User: The target is an HTH merR-type domain-containing protein from Actinomycetota, possibly just one domain of it: METGDRLLTPGEVAALFRVDPKTVTRWAAAGRISSIRTPGGHRRFRESEVRALLEGDDALDDTSNGNGRVHPTNE
The starting design is an 89-residue minibinder: SMSKKFSLRIIRSAARDVRSLIRRLKAEKELTEEKRRKLREYRRFLKKLRKMIKKVKKKPDNAPFDRDLMRELEEIEDIVYTDEEKMNQ

In silico complex, binder last:
Amino acid sequence: METGDRLLTPGEVAALFRVDPKTVTRWAAAGRISSIRTPGGHRRFRESEVRALLEGDDALDDTSNGNGRVHPTNE
Amino acid sequence: SMSKKFSLRIIRSAARDVRSLIRRLKAEKELTEEKRRKLREYRRFLKKLRKMIKKVKKKPDNAPFDRDLMRELEEIEDIVYTDEEKMNQ
């Protein structure tokens, strides 16, 4: 379970959304974006989830099945 | 889609925060000029956030994340966050 799910820092997420890192931290604290914490207490974000939020993902986009992998999502 | 749902979720969250600030400010006994000015500002934010919600709802379900709209939201969130911190002191 290694490919396509790199963990991003708040700064990396902020760069993708083009917002301030403090905004990303606020979203995570409010539960608006999923995050995990490292043993040191820092927030990390799954790249696949972040990009789905950015890219208007839908069933008509043929990139969703790259490498035969299906999103481990639920509706 | 996830992008549209996410945008609505964060805009609605900001609106909820602004409504909370209005309720807290109205609960203060004295009606000062500063209080009136802040109430007008918060009501203006709510109007803007409602327009943003309508704009997002009109987008196609597969529309990508609108960064310009999010920049507008961020400006409101900065003020809301600052004012919440001041009220909590």
How does it sit on the target?

Reply: Mainly through its first and third helices. Binder Phe6 lies against target Phe17, Trp27 and Leu53, while binder Arg9, Ile10 and Ser13 meet target Arg32. From the third helix, Glu74 reaches target Val19, Asp20 and Thr23, and Asp78 and Tyr81 meet target Arg26. All structures and binding outcomes here are predictions, with no affinity measurements behind them.

User: What happens with F6H, I10L and N62Q together?

Reply: The modelled interface deteriorates. No reliable pose emerges, so the new contacts are unknown. Histidine puts a polar ring in Phe6's hydrophobic site, leucine reshapes Ile10's contact with target Trp27 and Arg32, and glutamine lengthens a loop residue that touches target Asp58. Any of these could contribute.

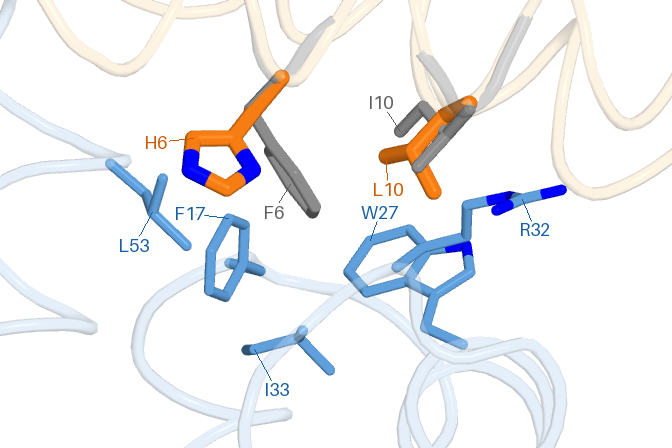
F6H and I10L laid onto the earlier pose near target Phe17, Trp27, Arg32 and Leu53, with old side chains gray, new ones orange and target residues blue. In every panel, a dashed line is a polar contact in that particular model; the discussion ignores those that don't recur across predictions.

User: And F6L, P64L and E74W?

Reply: These are predicted to impair binding, and the placement becomes uncertain. Leucine lacks Phe6's aromatic face, and tryptophan cannot reproduce Glu74's carboxylate hydrogen bonds to target Thr23 and the Asp20 backbone. Binder Pro64 only grazes the target, so the other mutations are likelier causes.

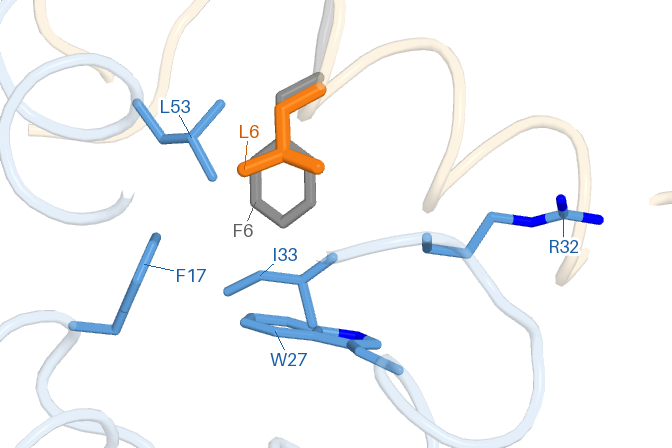
F6L laid onto the earlier pose beside target Phe17, Trp27 and Leu53.

User: What about S1F, E74F and D78N?

Reply: This design is less likely to bind, by the model, and has no dependable pose. Binder Ser1 hardly meets the target, but the other mutations remove Glu74's hydrogen-bonding group and the charge behind Asp78's salt bridge to target Arg26. Those losses plausibly matter more.

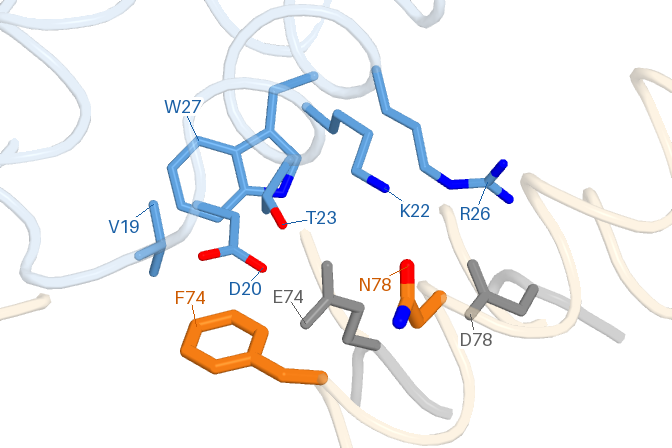
E74F and D78N near target Asp20, Thr23 and Arg26.

User: How do R9L, R16Q and E74L fare?

Reply: The set is predicted to be harmful, so the starting design remains the incumbent. No pose is trustworthy. Binder Arg16 has no steady contact to lose, but leucine can replace neither Arg9's hydrogen bond to the target Arg32 backbone nor those of Glu74. Hydrophobic bulk seems a poor substitute at position 74, though it never comes alone.

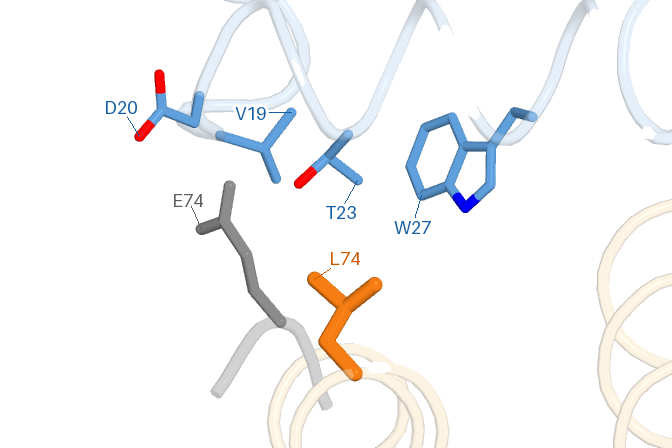
E74L beside target Val19, Asp20, Thr23 and Trp27.

User: What do S3Y and F6W do?

Reply: They are predicted to impair binding. Binder Ser3 hydrogen-bonds to the target Leu53 backbone, and Phe6 fits among hydrophobic side chains nearby. Enlarging both may crowd this patch, but without a settled pose that is only an inference.

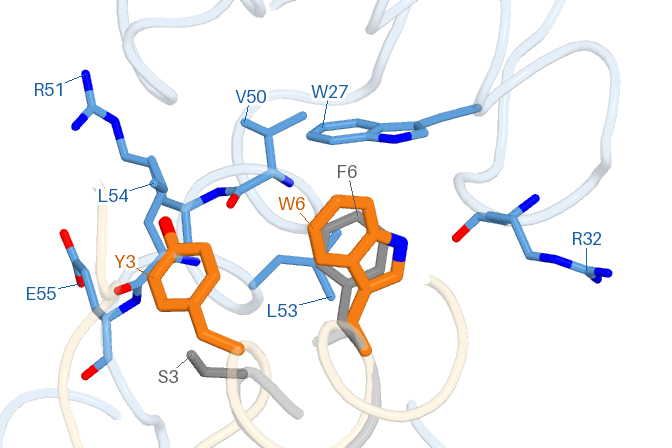
F6W and S3Y laid onto the earlier pose near target Trp27, Leu53 and Leu54.

User: And S7A with A14E?

Reply: The modelled interface improves, and this design becomes the incumbent. Neither original residue holds a steady contact, nor does Ala7, but Glu14 forms a salt bridge with target Arg32. The pose also shifts. Binder Met2 moves from target Ala52 onto Phe17 and Trp27, and Ser3 gains a backbone-to-backbone hydrogen bond with target Leu53. Binder Phe65 loses its packing on target Phe17 and its backbone bond to Leu54. The new charge pair is an appealing explanation, though A14E is not isolated.

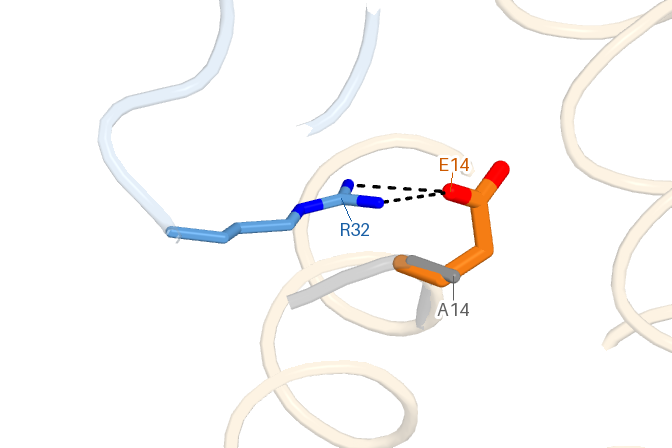
A14E beside target Arg32, with the old binder laid onto the new pose.

User: What about S1L and R9P on that incumbent?

Reply: By the model, binding becomes far less likely, with no clear pose. Here binder Ser1 only brushes target Leu54, and Arg9 only brushes target Arg32, Asp61 and Asp62, so lost contacts explain little. Proline lacks a backbone NH and may disrupt the first helix.

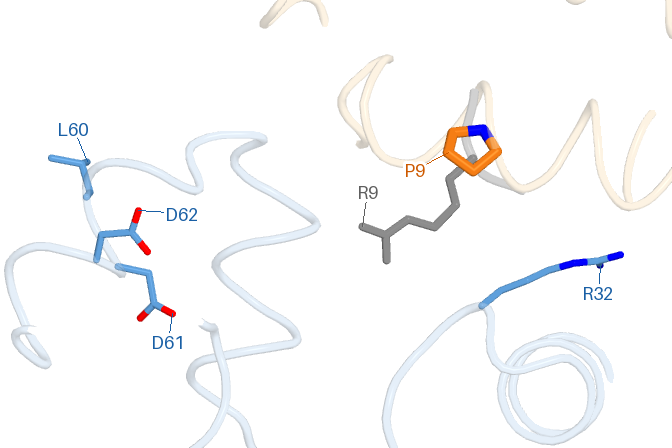
R9P near target Arg32, Leu60, Asp61 and Asp62.

User: What does Y81F do alone?

Reply: It is predicted to be harmless but no real help, and is not kept. Either ring lies against target Arg26, suggesting that the tyrosine hydroxyl adds little.

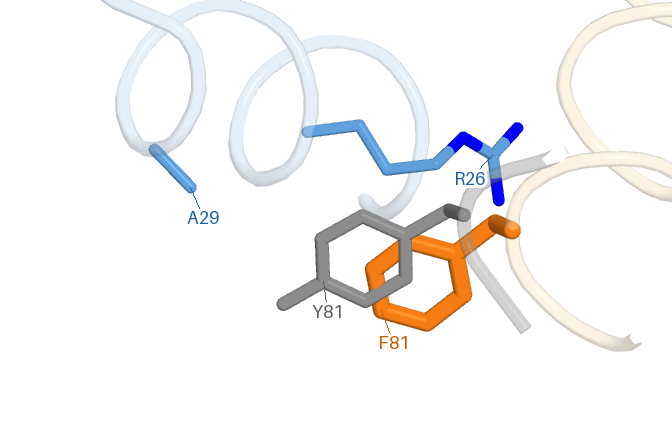
Y81F beside target Arg26 and Ala29.

User: How about R9H with E74R?

Reply: The modelled interface deteriorates sharply, and the binder has no reliable placement. Histidine shortens a side chain that only lightly touches the target. Arginine at 74 replaces hydrogen-bond acceptors with donors and brings positive charge toward target Asp20 and Thr23. Losing Glu74's bonds may be the greater problem, but the effects cannot be separated.

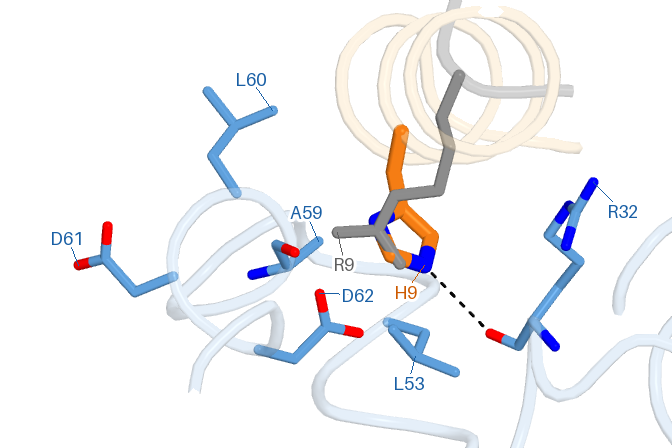
R9H near target Arg32, Asp61 and Asp62.

User: And S13G?

Reply: It is predicted to be helpful and joins the incumbent. Binder Ser13 hydrogen-bonds to and rests against target Arg32, whereas Gly13 bonds to it through the backbone. Binder Arg9 now packs against that arginine, while binder Glu77 loses its salt bridge to it. Glycine usually costs helix stability, but here the extra room may let Arg32 settle closer to the helix.

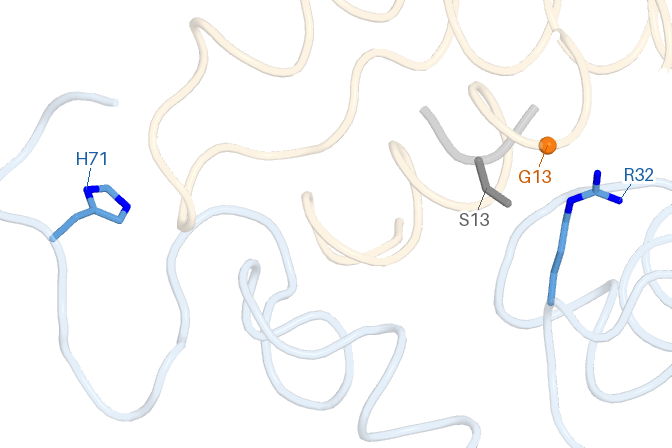
S13G near target Arg32 and His71.

User: What does Y81F do in this new background?

Reply: The effect is predicted to be neutral again, so the incumbent keeps tyrosine. Binder Tyr81 now touches target Lys22 as well as Arg26, and phenylalanine retains only Arg26. The Lys22 contact appears dispensable.

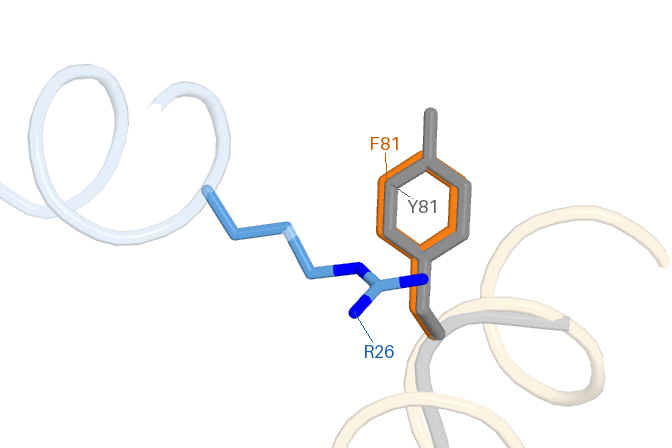
Y81F beside target Arg26, with the old binder laid onto the new pose.

User: What about G13Y and E77D?

Reply: They are predicted to impair binding severely, leaving no credible pose. Tyrosine may fill the space where target Arg32 approaches the Gly13 backbone, which would fit glycine's advantage over serine. Aspartate may also be too short to keep Glu77's hydrogen bond to target Trp27.

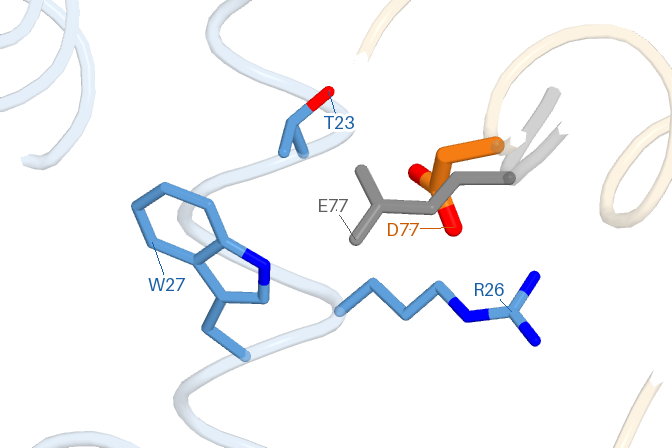
E77D near target Thr23, Arg26 and Trp27.

User: And A63E?

Reply: The modelled interface is about as good as before, and the mutation is not retained. Neither residue makes steady target contact from this binder loop. Binder Met70 picks up packing on target Trp27, without evident benefit.

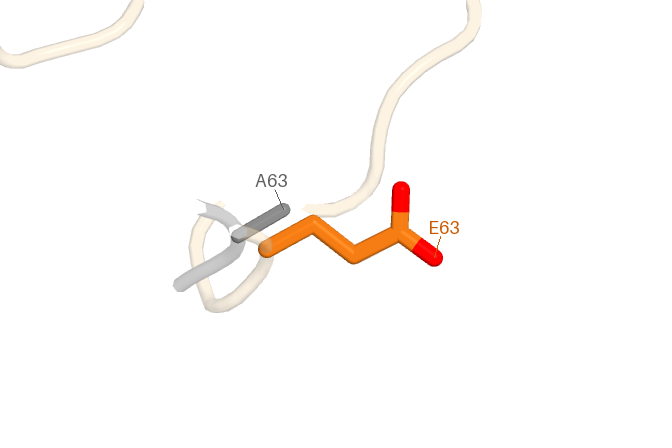
A63E, with the old binder laid onto the new pose and no target residue close enough to draw.

User: How does I10F fare?

Reply: It is predicted to be very harmful, and this time a single mutation is responsible. Binder Ile10 nestles against target Trp27 and Arg32, while the phenylalanine design finds no dependable pose. A large, flat ring probably does not fit this space, although both side chains are hydrophobic.

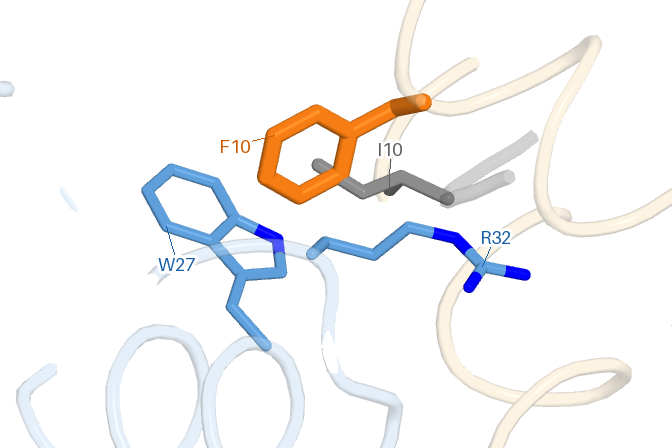
I10F beside target Trp27 and Arg32.

User: What happens with E75K, E77I and Y81F?

Reply: The modelled interface improves greatly, and all three enter the incumbent. Binder position 75 has no steady contact before or after. Ile77 trades glutamate's hydrogen bond to target Trp27 for packing on target Arg26, and Phe81 keeps the ring contact with Arg26 while losing Lys22. Arginine's long aliphatic stem can accept hydrophobic neighbours while its charged tip pairs with binder Asp78. Since Y81F alone is neutral, E77I is the likeliest contributor, but a role for E75K or the combination remains possible.

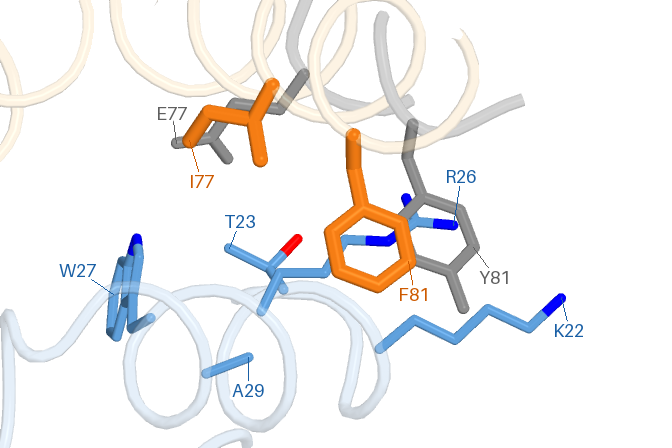
E77I and Y81F near target Lys22, Arg26 and Trp27.

User: And K57E?

Reply: This charge reversal is predicted to be harmless, with no gain, and the incumbent stays. Position 57 lies in the binder's second helix, where neither side chain steadily contacts the target.

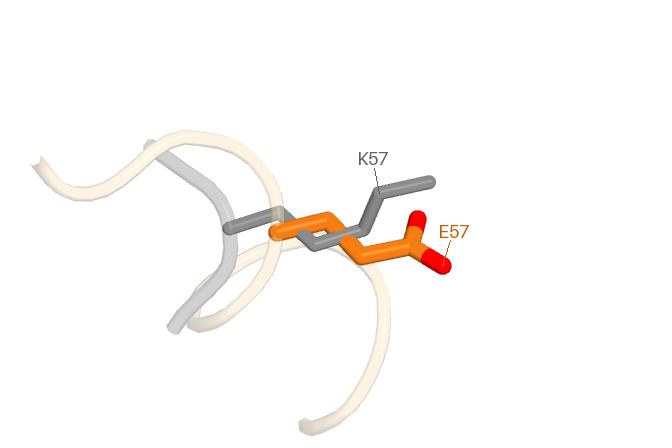
K57E, with no target residue close enough to draw.

User: What about F6I, R9N and D78E?

Reply: The design is much less likely to bind, by the model, and its pose is unresolved. Isoleucine removes Phe6's ring from the hydrophobic patch, asparagine may not reach target Arg32 as Arg9 does, and glutamate keeps Asp78's charge but could misplace it against target Arg26. Their shares of the loss are unknown.

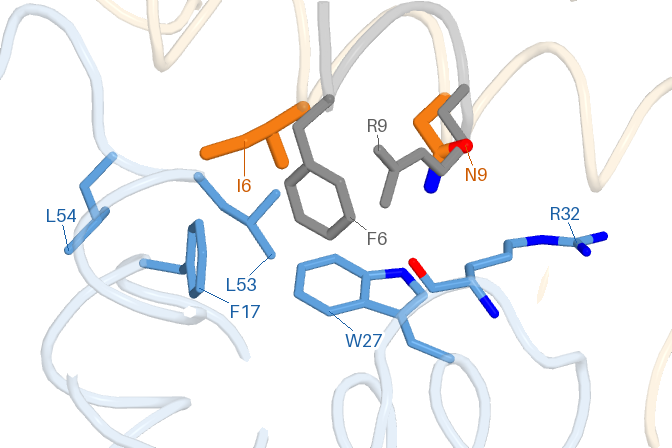
F6I and R9N laid onto the earlier pose near target Phe17, Trp27, Arg32 and Leu53.

User: Which design is best overall?

Reply: The one carrying S7A, S13G, A14E, E75K, E77I and Y81F: SMSKKFALRIIRGEARDVRSLIRRLKAEKELTEEKRRKLREYRRFLKKLRKMIKKVKKKPDNAPFDRDLMRELEKIIDIVFTDEEKMNQ
It is predicted to bind far better than the start, with a confidently modelled interface.

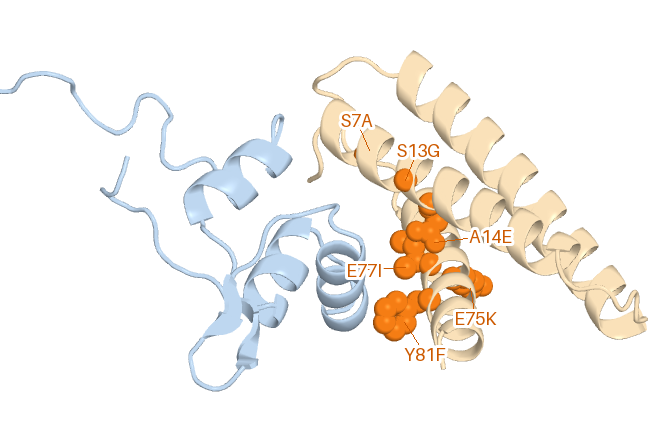
The whole final complex, with the target pale blue, the binder pale orange and side chains that differ from the start as orange spheres.

User: So what does this target want from a binder?

Reply: The predictions favor hydrophobic cover for target Phe17, Trp27 and Leu53, supplied by binder Phe6 with help from Met2 and Ile10, while a small Ser3 bonds to the Leu53 backbone. Around target Arg32, they favor room and complementary charge: binder Gly13 offers its backbone, Glu14 and Asp17 form salt bridges, and Arg9 adds packing and a hydrogen bond.

On the third helix, they favor Glu74 for hydrogen bonds to target Asp20 and Thr23, with Met70 against target Val19. Target Arg26 suits a mix of charge and packing, from binder Asp78, Ile77 and a ring at 81.

The clearest thing to avoid is phenylalanine at binder position 10. Proline in the first helix, bulk at 13 and replacing Phe6, Arg9 or Glu74 also look unfavorable, though that evidence comes from combined mutations. Acidic substitutions at 57 and 63, which lack steady target contacts, make little predicted difference.